The starting design is an antibody Fv modelled against 50S ribosomal protein L17 from the Parcubacteria group. All structures and binding outcomes here are computed predictions, and none comes from an experiment.

Target sequence: MPYNAQTSKLKRARNQRRALLKSLAANMILHKKICTTETKAKSVRPFVERLISVAKKDSVASRRYAARFLPKNVVTALHTVAAGYHERKGGYTRIVKTISRRRDNTRMAFIEFI

Starting design: VH: QVQLQESGPGLVKPSETLSLTCTVSGFSASDYSLHWVRQAPGKGLEWLGVILPSGFTEYNTPFTSRLTISVDTSKNQFSLKLSSVTAADTAVYYCARNYDNYFLHWGQGTLVTVSS VL: EIVLTQSPDFQSVTPKEKVTITCRASQSVVNWLHWYQQKPDQSPKLLIKHATTLQSGIPSRFSGSGSGTDFTLTINSLEAEDAATYYCQQHFNYPLTFGQGTKLEIK

Computed backbone of the complex, before any changes:
């Protein structure tokens, strides 16, 4: 069978990006506010917002869904945060730009729950 | 239109179980987390615990062995049971609904006195 | 456990004066800090939510400021009906905690 090194490299890079987003989301859910690059904050925001939207109903199904992406302790924290947003329809997070920059001049931002 | 009302016996003997009900209207008990908070006479507010819509409970550390919070969704009622009470458990007991992770709606409170 | 320390514990204040109450958290609560007013024999009443947002129906003489660990409730031009006990409360992590309270009296 021919080995496709380019396909394997693209699959590996995609998996690394997914793992990063899961880690960022987990940290945000546990700490309610994180500081990261503006690009990473914008990337993780729609994922966290979807996790909250599903968790608001709080059921066996919602916990099983969250468990696909998050460790058990974070699934519990997610549902605790979501319990307060029952009547809110989206807009659970905000991104606040900071004046701080890394050495490479990359813009930093906070992402936090409302 | 959201209303919460605590009810239960005002007097409980030491070593017995304090049992309270929070009856809610204007929302379904299955949709919101509900918290219990108490206040000893002349003292501050003390958080007791919460029940989430899933039925999960979290209790403040001093109460983990004595406290049970439950819900009966068919009656739109939450319940609190605190076992092995002493005079230190004399307080006004409140229920409060979680909304946007703050307490906008509180019950009126009910005084429970623990005395022989 | 997140400890909230209010200052002062008690203050006697002349009407029309500005009152400042502080709340310090033992660790950052971001903006998950709320202020309540409690009058004798009444349940607590929400004044300020998420550190700075005035609750609907609360007079504009009340305001909140701060984030992280240091928070302030301000009453501009105190009214007689503002005599009450004031509590800060964090909803950042369980167990939820309240400050010890600040009692305001009118001179």
């Amino acid at each position: 069978m021919p080995y496709n090194a380019q396909t394997s490299k693209l699959k590996r890079a995609r998996n690394q990006r997914r793992a990063l987003l899961k880690s960022l989301a987990a940290n945000m859910i546990l700490h309610k506010k994180i500081c990261t690059t503006e690009t990473k904050a914008k990337s993780v925001r729609p994922f966290v917002e979807r996790l909250i939207s599903v968790a608001k109903k709080d059921s066996v199904a919602s916990r099983r869904y969250a468990a696909r992406f998050l460790p058990k302790n974070v699934v519990t924290a997610l549902h605790t945060v979501a319990a307060g947003y029952h009547e809110r329809k989206g807009g659970y997070t905000r991104i606040v730009k900071t004046i701080s920059r890394r050495r490479d001049n990359t813009r930093m931002a906070f992402i936090e729950f409302i | 239109q959201v209303q919460l009302q605590e009810s239960g016996p005002g007097l409980v003997k030491p070593s017995e179980t304090l049992s309270l009900t929070c009856t809610v209207s204007g929302f379904s008990a299955s949709d919101y987390s509900l918290h219990w908070v108490r206040q000893a006479p002349g003292k501050g507010l003390e958080w007791l615990g919460v029940i989430l819509p899933s039925g999960f409970t979290e209790y403040n550390t001093p109460f983990t062995s004595r406290l049970t919070i439950s819900v009966d969704t068919s009656k739109n009622q939450f319940s609190l049971k605190l076992s092995s009470v002493t005079a230190a458990d004399t307080a006004v007991y409140y229920c409060a609904r979680n909304y946007d992770n703050y307490f906008l709606h509180w019950g009126q409170g009910t005084l429970v006195t623990v005395s022989s | 456990e997140i400890v909230l320390t209010q200052s002062p514990d008690f203050q006697s204040v002349t009407p029309k004066e500005k009152v400042t109450i502080t709340c310090r958290a033992s660790q950052s609560v971001v903006n998950w800090l709320h202020w309540y007013q409690q009058k004798p024999d009444q349940s607590p009443k929400l004044l300020i939510k998420h550190a700075t947002t005035l609750q609907s129906g609360i007079p504009s003489r009340f305001s909140g400021s701060g984030s992280g660990t240091d928070f302030t409730l301000t009453i501009n031009s105190l009214e007689a009906e503002d005599a009450a006990t004031y509590y800060c409360q964090q909803h950042f992590n369980y167990p939820l905690t309240f400050g010890q309270g600040t009692k305001l009296e009118i001179k």

Numbering is sequential along each chain, and VH or VL marks the binder's residues. The third VH loop lies against target Val81, Gly84, Glu87 and Arg88. The first meets target His86 and Glu87, and the second reaches Asp58 and Arg63. The VL loops cover target His31 to Lys33, Thr80, Val81 and Phe113. The start is the working design until a mutant improves on it.

## Mutant 1

VH Asn101 hydrogen-bonds to the backbone of target Val81, while VL Phe92 rests on target His31 and Lys32. What follows from changing VH asparagine 101 to methionine and VL phenylalanine 92 to aspartate?

Predicted binding is far weaker, and both edits are dropped. No reliable pose emerges, but losing a polar side chain and an aromatic surface could each contribute.

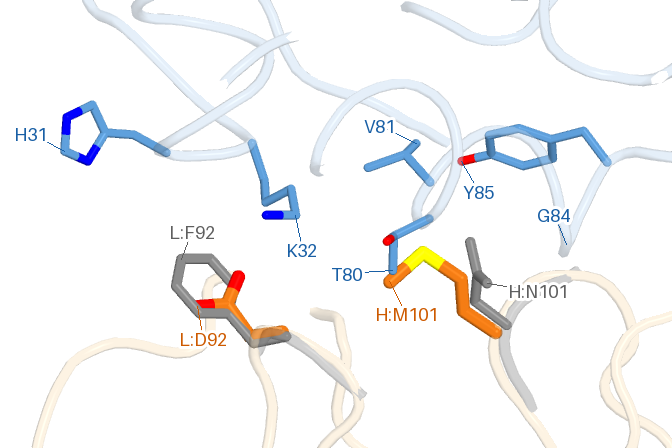
VH asparagine 101 to methionine and VL phenylalanine 92 to aspartate are overlaid on the earlier pose, old side chains gray, new ones orange, and target residues, including His31, Lys32 and Val81, blue. Dashes in these pictures mark polar contacts in a single prediction; the text goes by what most predictions agree on, which may be fewer bonds.

## Mutant 2

VH Tyr99 lies against target Glu87, and VH Asn101 bonds to target Val81. How do tyrosine 99 to asparagine and asparagine 101 to proline fare together?

The calculation strongly disfavors the pair, which is discarded. The pose is uncertain, though proline cannot donate a hydrogen bond and may distort the loop.

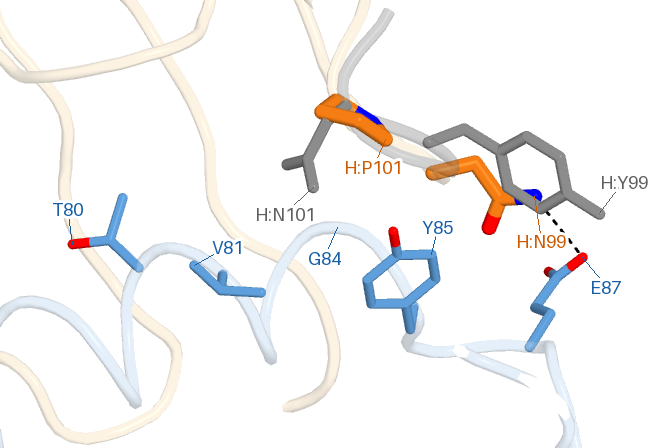
VH tyrosine 99 to asparagine and asparagine 101 to proline appear with target Val81 and Glu87.

## Mutant 3

VL Asn93 only grazes target Leu30 and Lys32. What does asparagine 93 to phenylalanine do?

Predicted affinity is lower, so asparagine stays. The mutant cannot be placed with confidence; perhaps this edge lacks room for a ring.

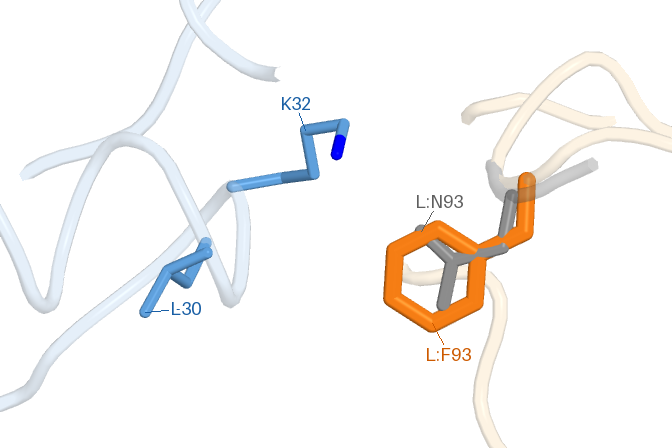
VL asparagine 93 to phenylalanine is shown beside target Leu30 and Lys32.

## Mutant 4

VH Tyr99 contacts target Glu87. What is the effect of tyrosine 99 to arginine?

Predicted binding is essentially unchanged, and the working design keeps tyrosine. Arginine forms a salt bridge with target Glu87, which may just offset the lost ring contact.

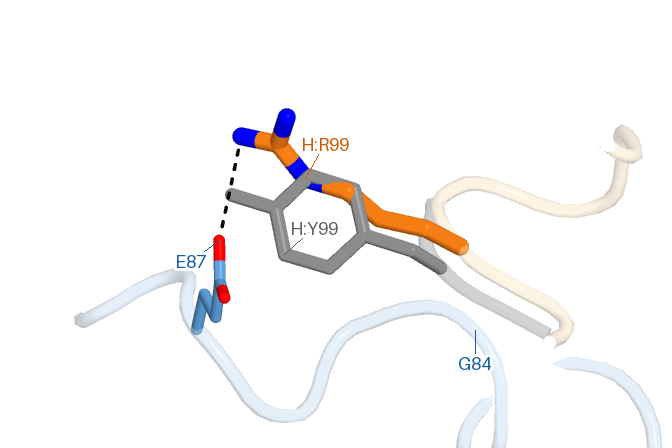
VH tyrosine 99 to arginine appears with target Gly84 and Glu87.

## Mutant 5

VH Asp31 leans on target His86, and VH Pro53 brushes target Asp58. What happens with aspartate 31 to serine plus proline 53 to asparagine?

The pair is predicted to be harmful and is set aside. There is no dependable pose to explain why, although removing proline may loosen its loop.

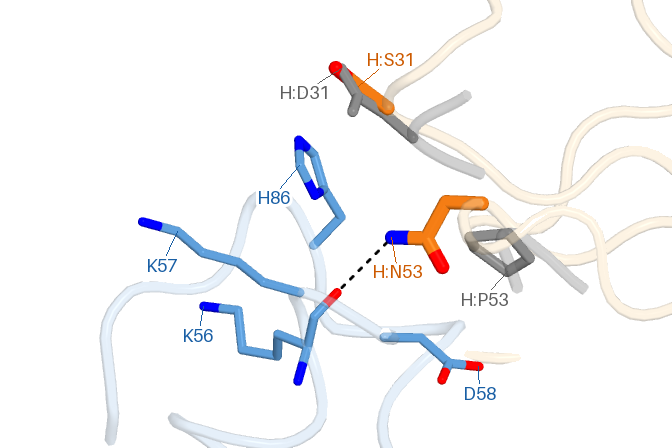
VH aspartate 31 to serine and proline 53 to asparagine are drawn with target Asp58 and His86.

## Mutant 6

VL Trp32 spans target Lys32, Val81 and Phe113, while VH Tyr99 meets target Glu87. What if VL tryptophan 32 to tyrosine accompanies VH tyrosine 99 to arginine?

Predicted binding is greatly reduced, and neither edit is kept. The pose is unresolved, but the arginine alone appears harmless, which points to the VL edit. A smaller ring probably cannot cover the same patch.

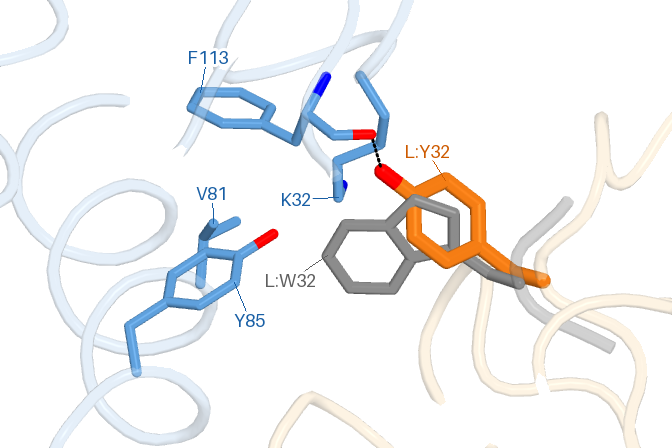
VL tryptophan 32 to tyrosine is shown with target Lys32, Val81 and Phe113.

## Mutant 7

VH Phe56 sits against target Arg63, and VH Tyr99 against target Glu87. How does the design respond to phenylalanine 56 to tryptophan and tyrosine 99 to tryptophan?

Predicted affinity is much lower, so the working design stands. Either larger ring might crowd the interface, but no trustworthy pose shows which.

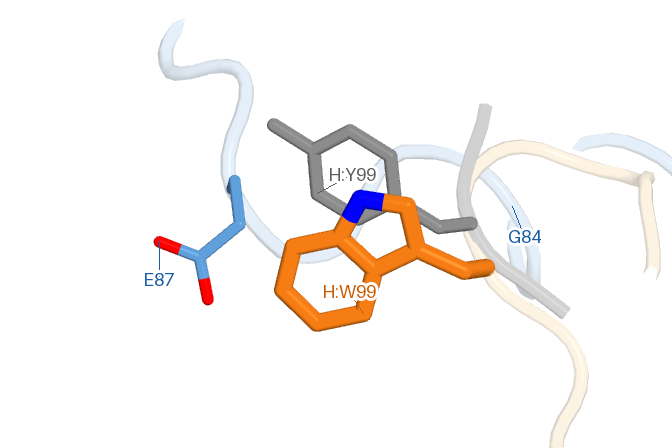
VH tyrosine 99 to tryptophan appears beside target Gly84 and Glu87.

## Mutant 8

VH Asn101 bonds to the backbone of target Val81, and VL Tyr94 touches target Thr80. What comes of VH asparagine 101 to histidine with VL tyrosine 94 to leucine?

Predicted binding is stronger, and both edits enter the working design. Histidine keeps the hydrogen bond and adds packing against target Val81, Gly84 and Tyr85, while leucine still meets Thr80. A polar ring plausibly suits this helix surface by doing both jobs, though neither edit is tested alone.

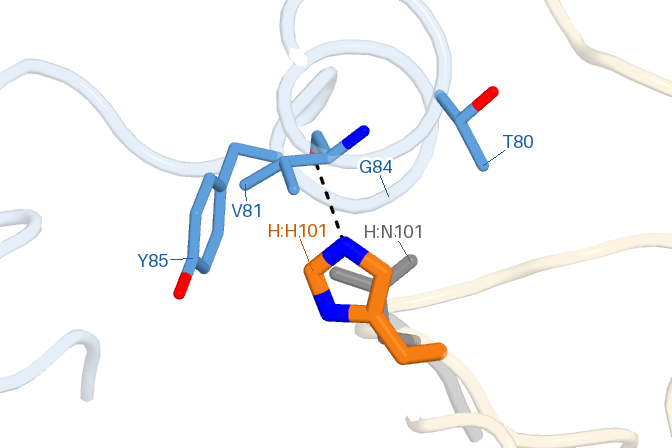
VH asparagine 101 to histidine is drawn with target Val81, Gly84 and Tyr85.

## Mutant 9

VH Phe56 covers target Arg63, and VL Leu94 meets target Thr80. Where do VH phenylalanine 56 to alanine and VL leucine 94 to tyrosine lead?

Predicted binding is reduced, and both are dropped. Tyrosine still touches target Thr80, but alanine makes no lasting contact. Losing the ring, the leucine or both apparently outweighs new contacts from VH Arg97 to target Glu87 and VH Asp100 to target Tyr85.

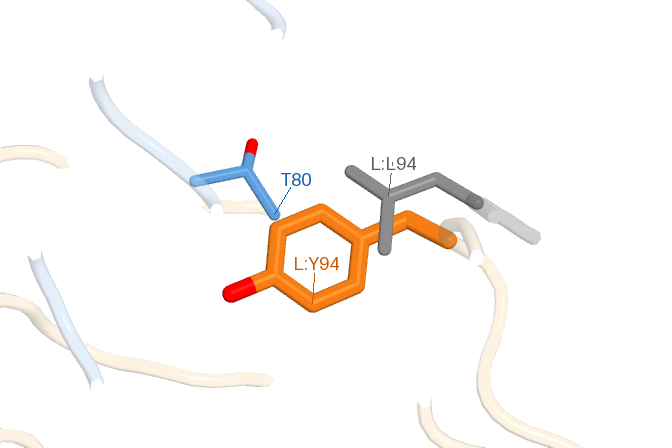
VL leucine 94 to tyrosine is shown at target Thr80.

## Mutant 10

VH Asn98 skims target Ala83 and Gly84, while VH His101 engages target Val81, Gly84 and Tyr85. What results from asparagine 98 to leucine and histidine 101 to asparagine?

The pair is heavily disfavored by the calculation and left behind. Both new residues contact target Gly84, and VH Arg97 and Asp100 gain the same contacts as in mutant 9. However, VH position 101 loses target Val81 and Tyr85, suggesting an unfavorable shift of the loop.

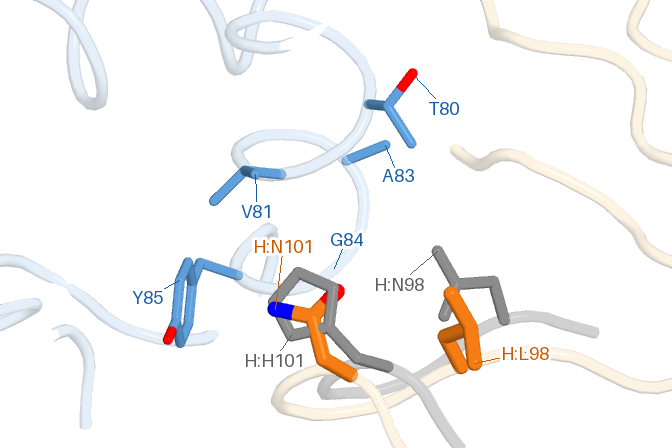
VH asparagine 98 to leucine and histidine 101 to asparagine appear with target Val81, Ala83, Gly84 and Tyr85.

## Mutant 11

VH Tyr32 touches target His86 and hydrogen-bonds to Glu87; VL Phe92 rests on target His31 and Lys32. What about VH tyrosine 32 to lysine with VL phenylalanine 92 to arginine?

Predicted affinity is far lower, and both rings stay. No convincing pose is found. Flexible, charged chains may replace flat surfaces poorly, and target Lys32 could repel the arginine.

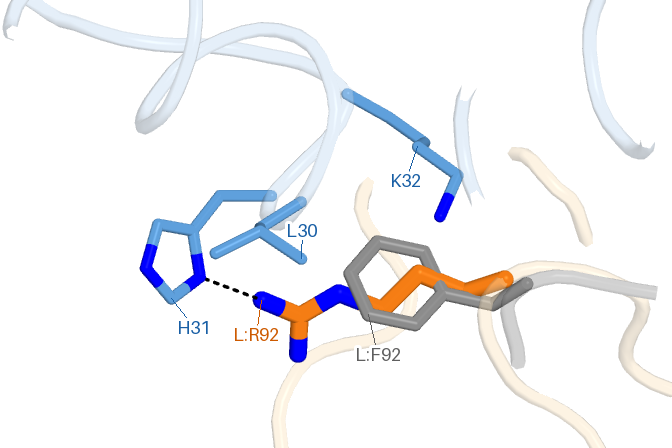
VL phenylalanine 92 to arginine is drawn beside target Leu30, His31 and Lys32.

## Mutant 12

VH Asp31 now both contacts target His86 and bonds to it through the binder's backbone. What does aspartate 31 to threonine bring?

The edit is predicted to be helpful and is carried forward. Threonine stays against target His86 without the hydrogen bond, so the contacts do not explain the gain.

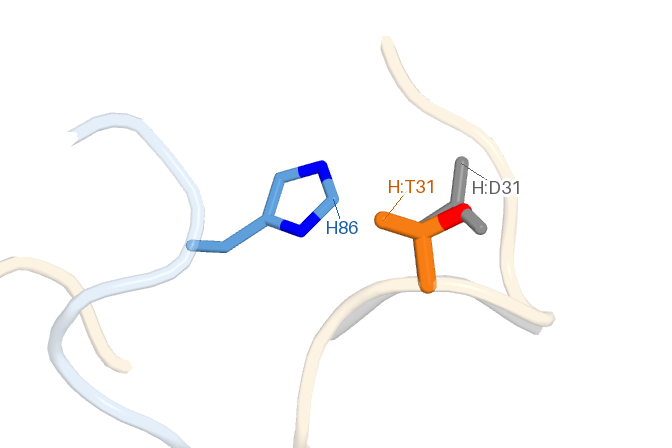
VH aspartate 31 to threonine is shown with target His86.

## Mutant 13

VH Asp100 makes a salt bridge with target Arg88 and a backbone hydrogen bond with target Gly84. How does aspartate 100 to glycine fare?

Predicted binding is improved, and glycine joins the working design. Both interactions vanish, leaving only a faint touch on target Gly84. The contacts offer no explanation, though glycine might relieve strain in the loop.

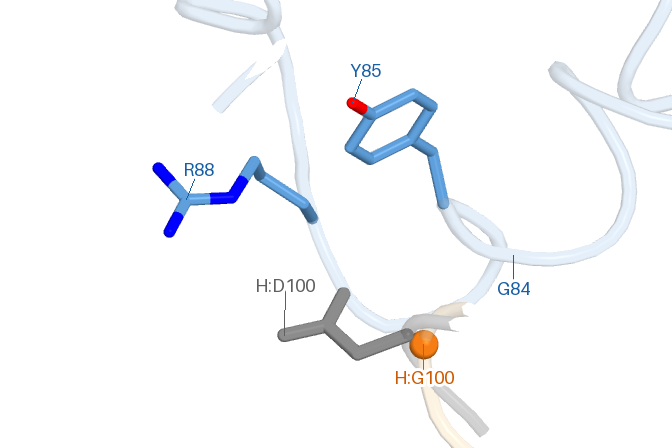
VH aspartate 100 to glycine appears with target Gly84, Tyr85 and Arg88.

## Mutant 14

VH Phe56 lies on target Arg63. What follows from phenylalanine 56 to arginine?

Predicted binding is weaker, so phenylalanine remains. The arginine still touches target Arg63, but the neighboring positive charges probably repel. VH Leu52 also loses its contacts with target Asp58 and His79.

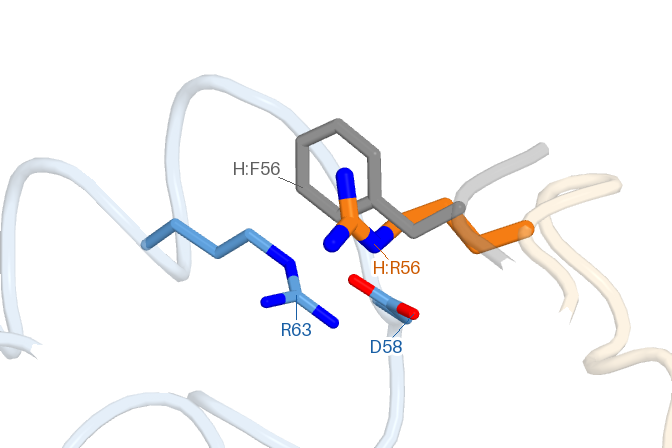
VH phenylalanine 56 to arginine is drawn with target Asp58 and Arg63.

## Mutant 15

VH Thr31 now only grazes target His86, and VH Leu52 sits against target Asp58 and His79. What happens with threonine 31 to aspartate and leucine 52 to phenylalanine?

Predicted affinity is higher, and both edits are kept. Aspartate remains marginal, whereas phenylalanine reaches target Thr80. VH Ser54 gains a hydrogen bond to target Arg63, and VH Glu58 meets target Thr76. The ring may seat the loop better, although its effect is not isolated.

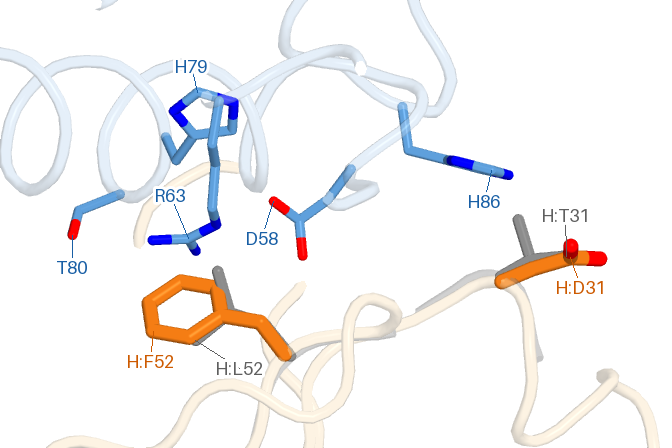
VH threonine 31 to aspartate and leucine 52 to phenylalanine appear with target Asp58, His79, Thr80 and His86.

## Mutant 16

VH Ser54 hydrogen-bonds to target Asp58 and Arg63 and touches Ser59. What is the effect of serine 54 to methionine?

The calculation disfavors it, and serine stays. Methionine keeps a backbone bond to target Asp58 and reaches Val60, but that extra packing seemingly cannot replace the hydroxyl's hydrogen bonds.

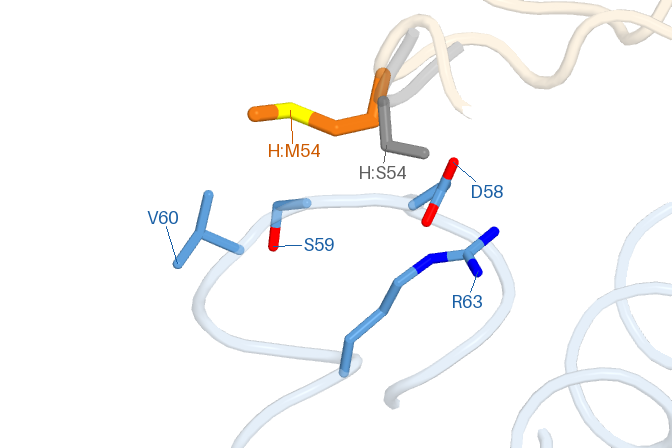
VH serine 54 to methionine is shown with target Asp58, Ser59, Val60 and Arg63.

## Mutant 17

VH Pro53 now rests on target Asp58, and VH Asn98 bonds to the backbone of target Ala83. How do proline 53 to phenylalanine and asparagine 98 to serine perform?

Together they are predicted to be harmful, and neither is retained. The new ring touches target Lys57 and Asp58, and VH Phe56 gains target Val60. Yet the new serine holds no stable contact, and VH Ser54 loses its bond to target Arg63. The lost hydrogen bonds may outweigh the added packing.

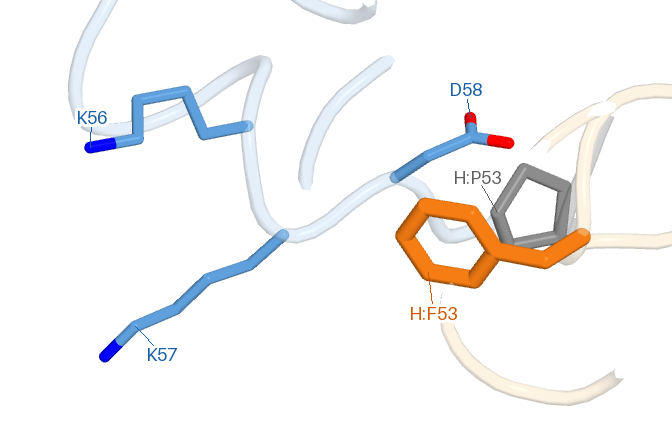
VH proline 53 to phenylalanine appears beside target Lys56, Lys57 and Asp58.

## Mutant 18

VH Tyr32 contacts target His86 and bonds to Glu87, while VL Leu94 lies on target Thr80. What comes of VH tyrosine 32 to alanine with VL leucine 94 to glutamine?

Predicted binding is reduced, and both edits are dropped. Alanine loses steady contact and glutamine scarcely reaches target Thr80. Either loss could be responsible, despite a new backbone bond between VH Gly100 and target Gly84.

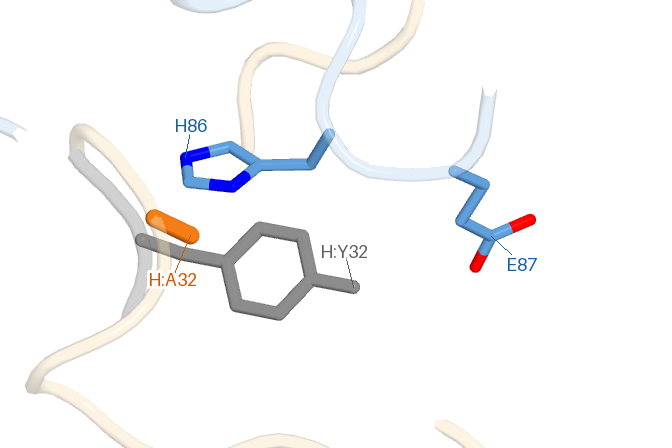
VH tyrosine 32 to alanine is drawn with target His86 and Glu87.

## What this target wants

The best design overall is mutant 15, with a confidently modelled interface and far stronger predicted binding than the start. It differs from the start by VH Phe52, Gly100 and His101 and VL Leu94.

Final design: VH: QVQLQESGPGLVKPSETLSLTCTVSGFSASDYSLHWVRQAPGKGLEWLGVIFPSGFTEYNTPFTSRLTISVDTSKNQFSLKLSSVTAADTAVYYCARNYGHYFLHWGQGTLVTVSS VL: EIVLTQSPDFQSVTPKEKVTITCRASQSVVNWLHWYQQKPDQSPKLLIKHATTLQSGIPSRFSGSGSGTDFTLTINSLEAEDAATYYCQQHFNLPLTFGQGTKLEIK

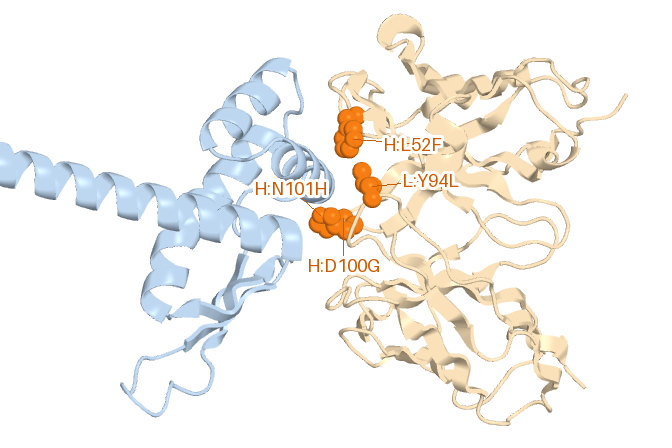
The final complex shows the target in pale blue, the binder in pale orange, and side chains that differ from the start as orange spheres.

Along the target helix from Thr80 to Tyr85, the predictions favor close packing combined with hydrogen bonds to the backbone. VH His101 supplies a polar ring, VH Asn98 an amide, and VH Phe52 and VL Leu94 hydrophobic cover, though the evidence for each comes from paired edits. At VH position 100, glycine is favored over aspartate despite the lost salt bridge.

Around that helix, the favored design keeps aromatic side chains: VL Trp32 and Phe92 by target Lys32, VH Tyr32 by target His86 and Glu87, and VH Phe56 on target Arg63. A small hydroxyl at VH position 54 suits target Asp58 and Arg63. VH position 99 accepts tyrosine or arginine, and favored designs carry aspartate or threonine at VH position 31.

The predictions argue against placing positive charge beside target Arg63, putting bulky hydrophobic side chains at VH position 54 or VL position 93, and shrinking the flanking aromatics.